A nanobody against the plasmid stabilization protein ParE

The target is the plasmid stabilization system protein ParE from Opitutaceae, or possibly one domain of it.

Target sequence: MKASFNRLAEAELIAAARYLQTEAGLGREFLNEYQAWEGRTRRFPASCPEIAPGVRCGFLKRFKYHVTYTIRGDTLRILYVRSARQAPLRNLLRG

The site is a mostly helical surface bordered by a strand, and the binder is a 113-residue nanobody, numbered sequentially rather than by an antibody scheme.

Starting binder sequence: QVQLQESGGGLVQPGGSLRLSCAASGTDFPVQITGWYRQAPGKERELVASILGDVNVKYAESVEGRFTISRDNVKNTLYLQMNSLKPEDTAMYYCRDLLTQSWGQGTQVTVSS

Here is the predicted structure of the unmutated complex.
């Protein structure tokens, strides 16, 4: 299965990694956890719970980040990458 | 700190091919979020291609279908395969670690008859 990013979700992932690198020197470790999660989720795309029709949310346990995605044919489409400390999403408008 | 060294530039005729390499050191995982940029004389640096993880690649519209970004995690090396080269591809090519925002020193690509 392929993967792709909404432009804002890609910016969120990069910003999170840079923040963790600057504040704790852990930016690469965050990216490693994301990539392991993405690899598992590309193999088992329906494994994460739905939070809205066709929208699923995974969790990066070490760094406490949510990754929101949809499945488009053979593509895992990443919509959001947000810290678990952020307020819950109210509107899922990204595609 | 990651250190980046580009190679593989040179002079090539239009329609030719080159493969650029970016060797990374100073980390076990230098190419998790990386990209190739280019700067033609008198222009700003522009993103040519980027790779995030194993499968998430992006290309500038002007190079899509002609250029291929890839990496070898064993060698800690990022590649840019450039096919069907055009005179407008003439530039200094840089690799960049997008996590630390570190730049390489660049390698010149010149496409001319």
């Amino acid at each position: 299965m392929k993967a792709s990013f909404n432009r804002l979700a890609e910016a969120e992932l990069i910003a999170a990694a840079r923040y963790l690198q600057t504040e704790a020197g852990l930016g690469r470790e965050f990216l490693n956890e994301y990539q392991a999660w993405e690899g598992r989720t590309r193999r088992f795309p329906a494994s994460c719970p739905e939070i809205a029709p066709g929208v699923r949310c995974g969790f990066l346990k070490r760094f406490k980040y949510h990754v929101t995605y949809t499945i488009r044919g053979d593509t895992l489409r990443i919509l959001y990458v947000r810290s678990a400390r952020q307020a819950p999403l109210r509107n899922l408008l990204r595609g | 700190q990651v250190q980046l060294q580009e190679s593989g530039g040179g002079l090539v005729q239009p329609g030719g091919s080159l493969r650029l390499s970016c060797a990374a050191s100073g980390t076990d995982f230098p190419v998790q979020i990386t990209g190739w940029y280019r700067q033609a004389p008198g222009k700003e640096r522009e993103l040519v291609a980027s790779i995030l993880g194993d499968v998430n690649v992006k290309y500038a519209e002007s190079v899509e279908g002609r250029f291929t970004i890839s990496r070898d995690n064993v060698k800690n090396t990022l590649y840019l395969q450039m096919n069907s080269l055009k005179p407008e591809d003439t530039a200094m090519y840089y690799c960049r670690d997008l996590l630390t925002q570190s730049w390489g020193q660049g390698t010149q690509v010149t496409v001319s008859s």

On the target, A3, F5, L13, I14, A17 and L31 offer nonpolar surface, among charged and polar residues such as E10, R18, R28 and Q35. All structures and binding outcomes here are predictions, with no experimental measurement behind them. Each design edits the parent sequence, meaning the best binder so far, and is compared with it.

The first design is P30D/L99Y, and its predicted effect on binding is strongly negative. In the parent, binder P30 only grazes target R28, while L99 in CDR3 nestles among target A17, R18, Q21, G27, R28 and L31. The variant cannot be placed reliably on the target. Tyrosine may be too bulky for the leucine's niche, though either edit could be responsible.

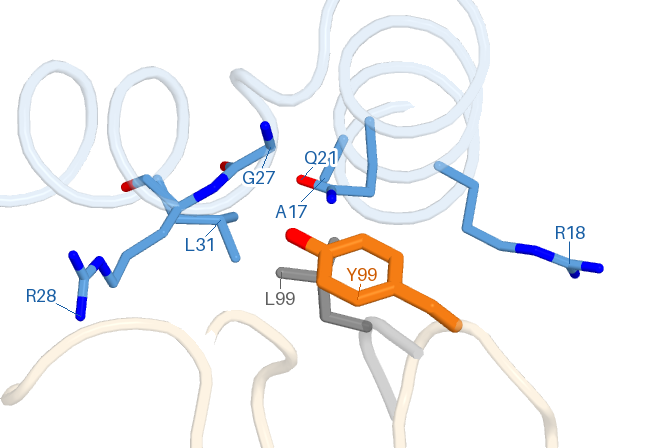
L99Y beside target A17, R18, Q21, G27, R28 and L31, with the old side chain gray, the new one orange and target residues blue. These views use one predicted model apiece and draw its polar contacts as dashes; the discussion ignores those that don't recur across predictions.

Carrying D97K/L98G, the nanobody is predicted to bind far more weakly than the parent sequence. In the parent's CDR3, D97 forms a salt bridge with target R28, and the L98 backbone hydrogen bonds to target R18. No dependable complex emerges after the edits. Lysine would face a like charge, and glycine may loosen the loop.

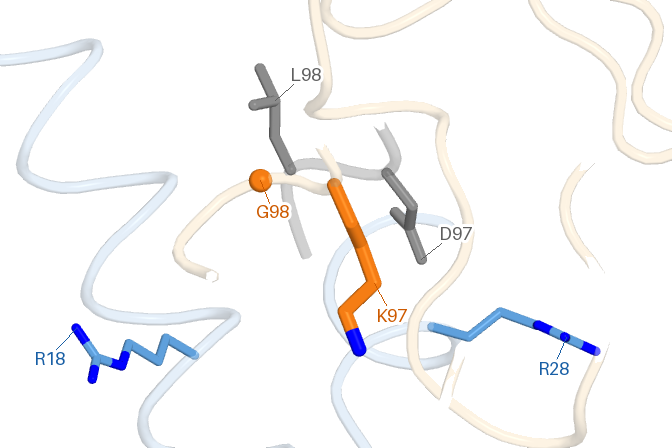
D97K and L98G with target R18 and R28.

For Q32N/K58Y, the computed affinity shows a steep decline. Binder Q32 in CDR1 originally rests against target L31 and hydrogen bonds to target Q35, while K58 in CDR2 pairs with target E10. The new contacts are uncertain, but asparagine has less reach than glutamine, and tyrosine cannot supply the charge for a salt bridge.

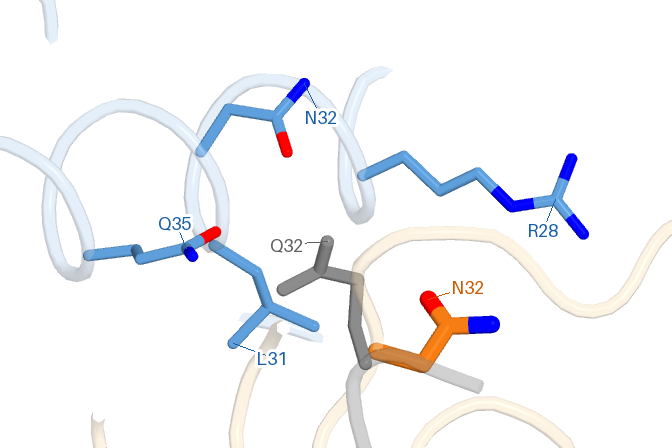
Q32N with target R28, L31, N32 and Q35.

If P30D/G53K goes ahead, the parent sequence is expected to remain the better binder. Binder P30 and G53 only brush target R28 and Q35, respectively, and the variant has no trustworthy placement. Such light contacts do little to explain the loss, and the effects of the two new charges cannot be separated.

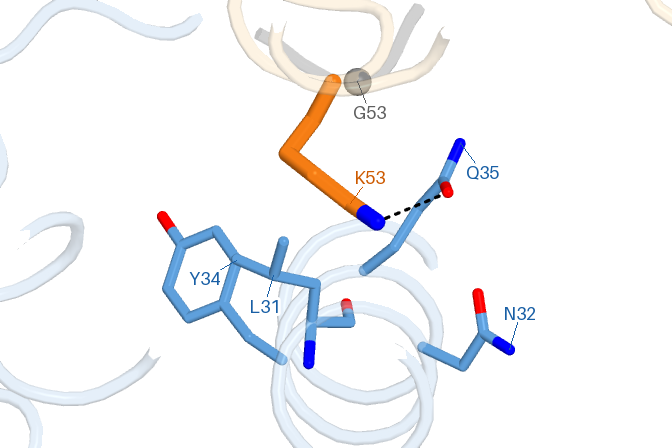
G53K with target L31, N32, Y34 and Q35.

The modelled effect of D97L/L99G on binding is strongly negative. One edit removes the acid that pairs with target R28, and the other removes the side chain lying between target A17, G27, L31 and their neighbours. The binding mode becomes uncertain, plausibly because CDR3 gives up both charge pairing and nonpolar burial.

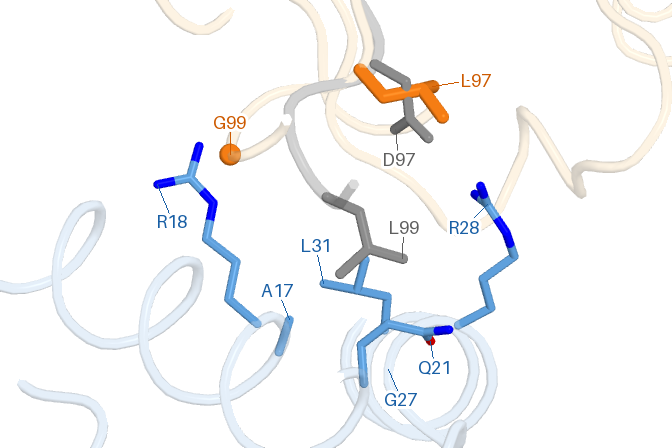
D97L/L99G laid onto the parent's pose, near target A17, Q21, R28 and L31.

With D54N/K58R in CDR2, the nanobody is predicted to be a stronger binder, and this design becomes the parent sequence. Binder D54 has no steady partner, whereas N54 lies against target Q35, hydrogen bonds to its backbone and also hydrogen bonds to target E38. A neutral amide probably suits this acidic neighbour better than a carboxylate does. Binder R58 keeps the salt bridge to target E10 and adds packing there, although it sits near the like charge of target R7.

Neither edit can take the credit alone, and the wider interface shifts too. Binder L52 and L98 gain contact with target I14, and binder P30 with target R28. Meanwhile, binder D97 loses its salt bridge, I33 its contact with target L31, and L99 its contact with target R18.

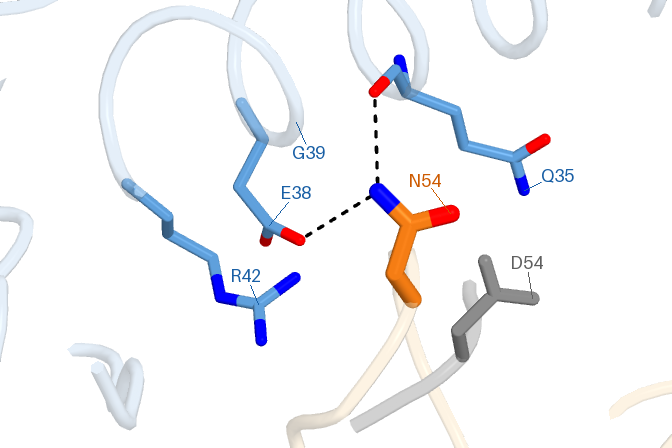
D54N with target Q35, E38, G39 and R42.

For G53R/L99H, predicted affinity falls far below that of the new parent. Binder G53 sits at the edge of target Y34, Q35 and E38, and binder L99 fits against target A17, Q21, G27 and R28. The variant finds no reliable pose. Histidine may be too polar for the leucine's place, and arginine may crowd the CDR2 contact.

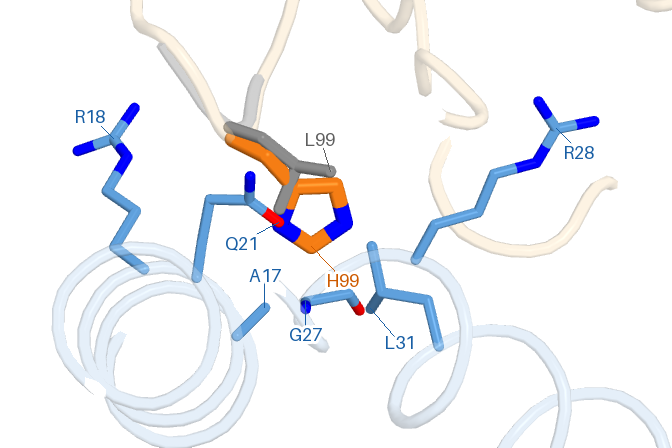
L99H laid onto the parent's pose, near target A17, Q21, G27 and R28.

If V55G/Q101D is adopted, the parent sequence is predicted to bind better. Glycine gives up the valine's contacts with target A3 and R42, while binder D101 turns a packing contact with target R18 into a salt bridge. Among other shifts, binder R96 comes close to that same arginine. The new ion pair apparently does not make up for what is lost.

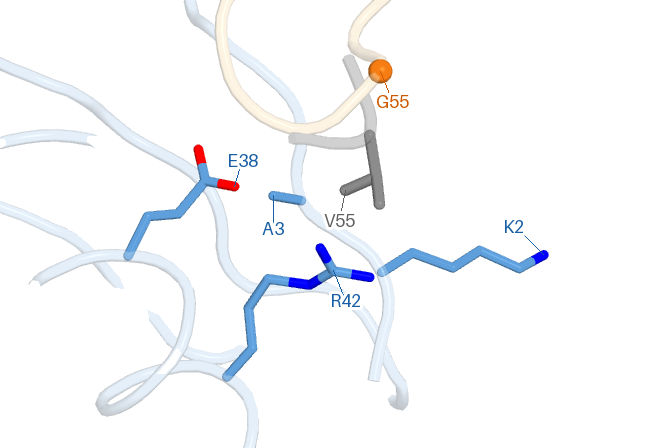
V55G with target K2, A3, E38 and R42.

N56D/R58P has a strongly negative computed effect on binding. In the parent, binder N56 lies against target F5 and binder R58 pairs with target E10. The variant cannot be positioned with confidence. It adds an acid near that glutamate while removing its positive partner, and proline may also distort the binder's backbone.

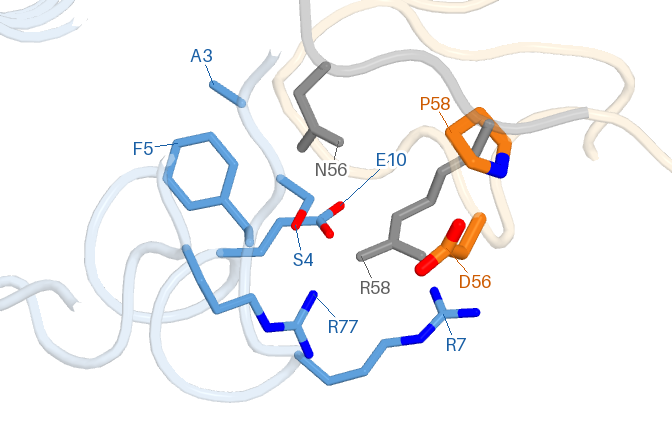
N56D/R58P laid onto the parent's pose, near target A3, F5, R7 and E10.

Carrying Q32L/G53V, the nanobody is predicted to bind far more strongly, and both edits join D54N/K58R in the parent sequence. Where binder Q32 meets only target L31, the leucine spreads across target L31, N32 and Q35. Binder V53 makes firm contact with target Y34 and Q35, which glycine hardly reaches. Both nonpolar side chains plausibly improve the fit along this helix, though their contributions are not separated here. Elsewhere, binder T27 and F29 take over from P30 against target R28, and binder L52 loses contact with target F5 and L13.

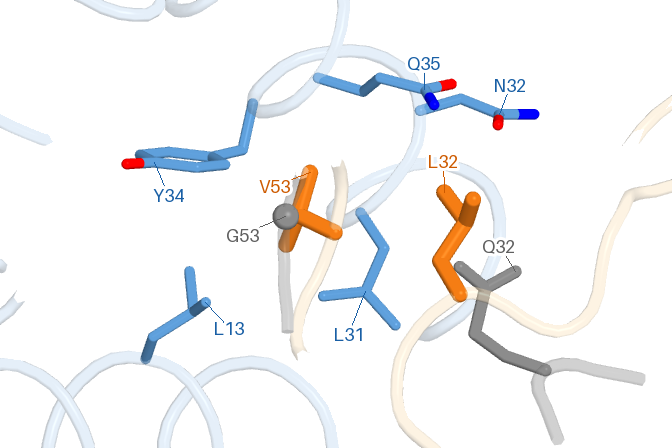
Q32L/G53V, with the old binder laid onto the new pose, near target L31, N32, Y34 and Q35.

The expected affinity of V55G/L98I is a large step down from the parent's. Glycine again loses contact with target A3. Binder I98 keeps the backbone hydrogen bond to target R18 and adds contact with target I14, but CDR1 loosens: F29 leaves target R28, and L32 leaves target L31 and Q35. The cost may therefore extend beyond the edited positions.

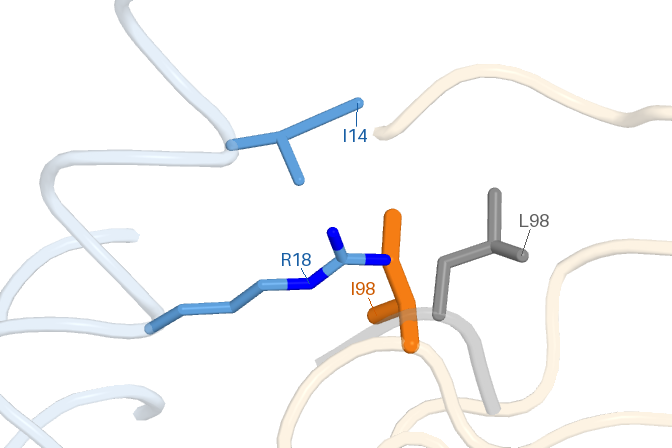
L98I with target I14 and R18.

If L32Q/N54G goes ahead, the parent sequence is expected to stay the stronger binder. The restored glutamine touches only target L31, and glycine gives up the asparagine's hydrogen bonds to target Q35 and E38. Binder V53 also loses its contact with target Q35, so a looser hold around that residue is a likely cause.

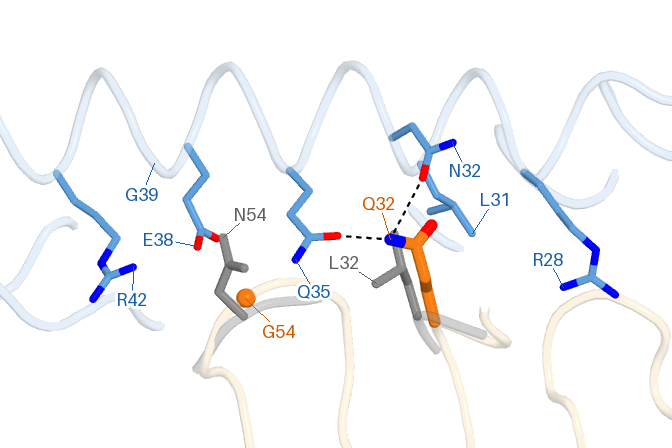
L32Q/N54G with target L31, N32, Q35 and E38.

The predicted effect of V55I/L98A on binding is strongly negative. Local contacts do not explain it: binder I55 retains target A3 and adds target R42, and binder A98 keeps the backbone bond to target R18. Further away, binder T27 disengages from target R28, and binder N54 loses its hydrogen bond to target Q35. The leucine may help shape CDR3, but its role is not isolated.

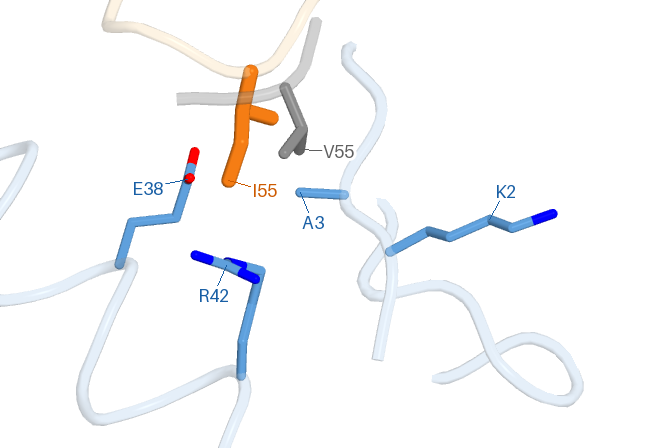
V55I with target K2, A3, E38 and R42.

With P30I/L98I, the nanobody is modelled as a much weaker binder than the parent sequence. Binder position 30 stays marginal to the interface, and I98 again reaches target I14 while keeping its backbone bond. Binder L52 trades target I14 for F5 and L13, and binder L32 loses target Q35. These modest changes do not readily account for so large a drop.

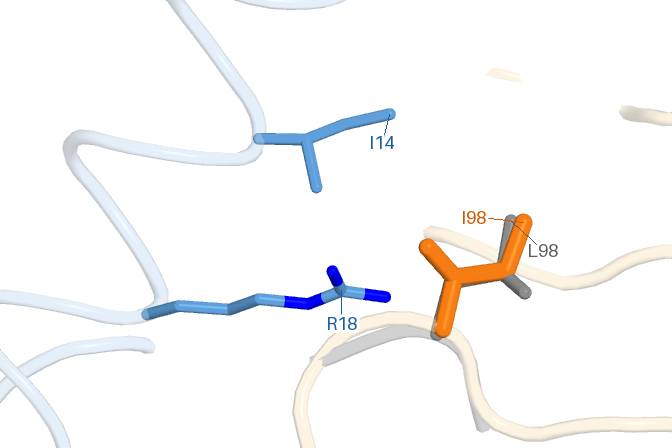
L98I beside target I14 and R18.

For R58K/L98I, computed affinity declines sharply. Lysine preserves the salt bridge to target E10 and no longer approaches target R7, and binder I98 behaves as before. In CDR1, T27 loses target R28 and L32 loses target Q35. Every design containing L98I loses that last contact and fares much worse, which casts suspicion on the beta-branched side chain, although it is never tested alone.

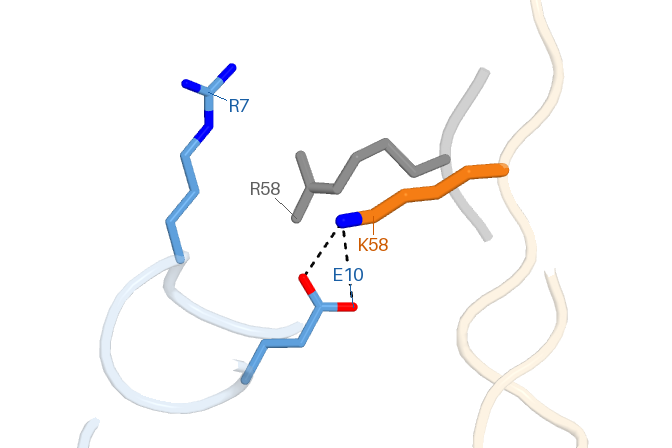
R58K with target R7 and E10.

Should F29L/I33V be made, the parent sequence is predicted to remain the better binder. Both edits shrink CDR1 side chains. Leucine keeps the phenylalanine's contacts with target R28 and E29 but misses target N32, while valine still meets target I14 and L31. Binder T27 also loses its hydrogen bond to target R28. Reduced coverage of the helical surface is a reasonable explanation.

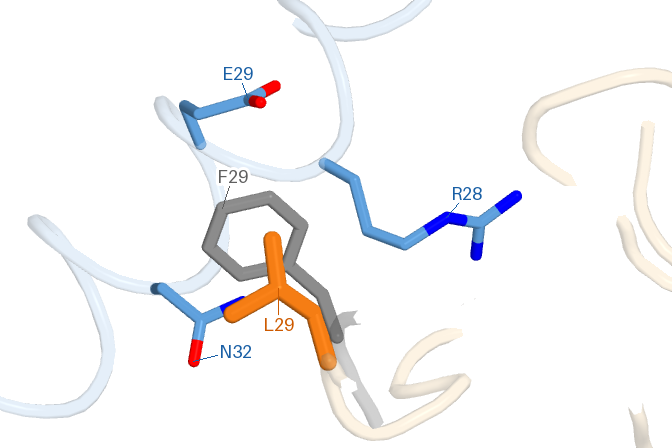
F29L with target R28, E29 and N32.

N56L/L99Y has a strongly negative effect on predicted binding. In the parent, binder N56 rests on target F5 and hydrogen bonds to its backbone and to target E10, bonds that a leucine side chain cannot make. Tyrosine again brings a larger ring to the niche around target A17, G27 and L31. No reliable complex results, and either change could be at fault.

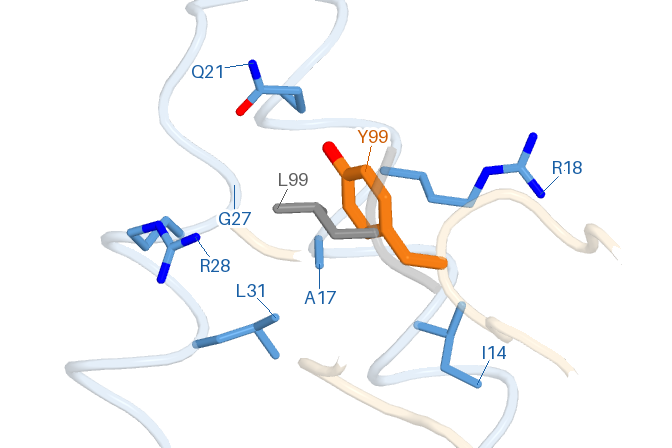
L99Y with target A17, Q21, G27, R28 and L31.

Carrying L32Q/N56S, the nanobody is expected to bind more weakly than the parent sequence. Glutamine keeps target L31 and hydrogen bonds to target N32 and Q35 in place of the leucine's packing. Serine stays against target F5 but lacks the asparagine's hydrogen bonds, and binder T27 lets go of target R28. The new polar contacts seem insufficient to offset these losses.

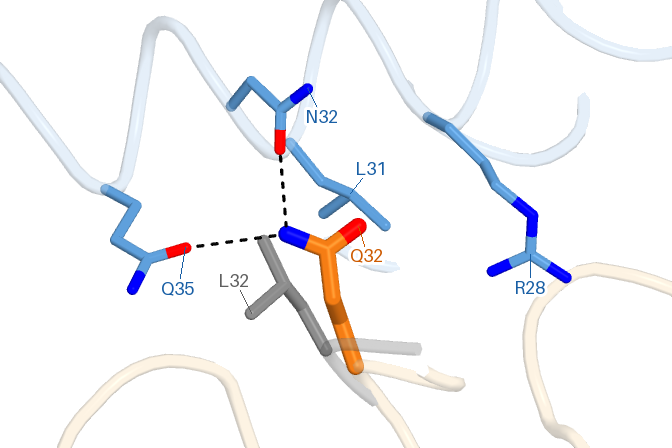
L32Q with target R28, L31, N32 and Q35.

For L52T/R58G, predicted affinity is far below the parent's. Binder L52 lies against target E10 and I14, and binder R58 contacts target R7 while pairing with target E10. The variant has no dependable placement, probably because CDR2 loses nonpolar bulk and a salt bridge together.

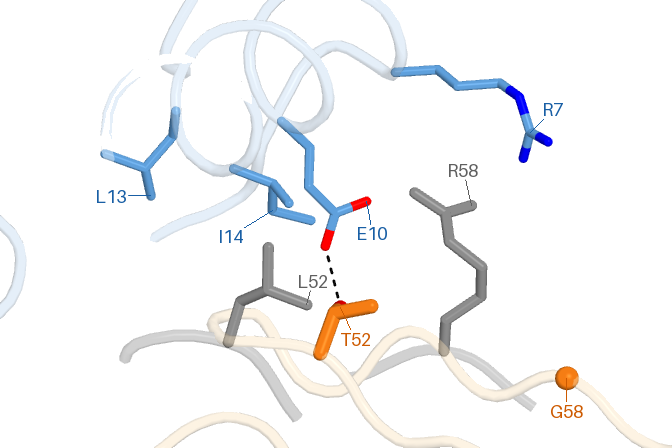
L52T/R58G with target R7, E10, L13 and I14.

The best design overall carries Q32L/G53V/D54N/K58R. It is predicted to bind far better than the starting nanobody, and its interface is modelled with confidence.

Final binder sequence: QVQLQESGGGLVQPGGSLRLSCAASGTDFPVLITGWYRQAPGKERELVASILVNVNVRYAESVEGRFTISRDNVKNTLYLQMNSLKPEDTAMYYCRDLLTQSWGQGTQVTVSS

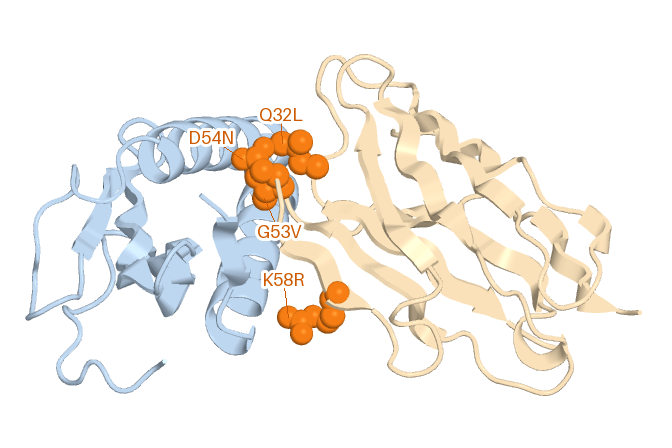
The final complex, with the target pale blue, the binder pale orange and the side chains that differ from the start as orange spheres.

The predictions favor a binder that covers the target helix from R28 to Q35 with nonpolar side chains. Binder F29, L32, I33 and V53 do this, with T27 adding a hydrogen bond to target R28. In CDR2, they favor a neutral amide at 54 for target Q35 and E38, asparagine at 56 for the target's F5 backbone and E10, and a positive residue at 58, arginine in the best design, for the same glutamate. Binder L52 and V55 add nonpolar contact with target I14 and A3, respectively. In CDR3, the starting residues remain preferred: D97 pairs with target R28 again in the final model, L98 and Q101 meet target R18, and L99 fills the niche around target A17, G27 and L31.

The predictions argue against glycine or an aromatic ring at binder position 99, replacing leucine at 98, removing the charge at 58 or 97, a long basic side chain at 53, a return to glutamine at 32, and glycine at 54 or 55. Because every design changes two positions, these preferences are best supported where they recur with different partner edits, as they do at 98 and 99.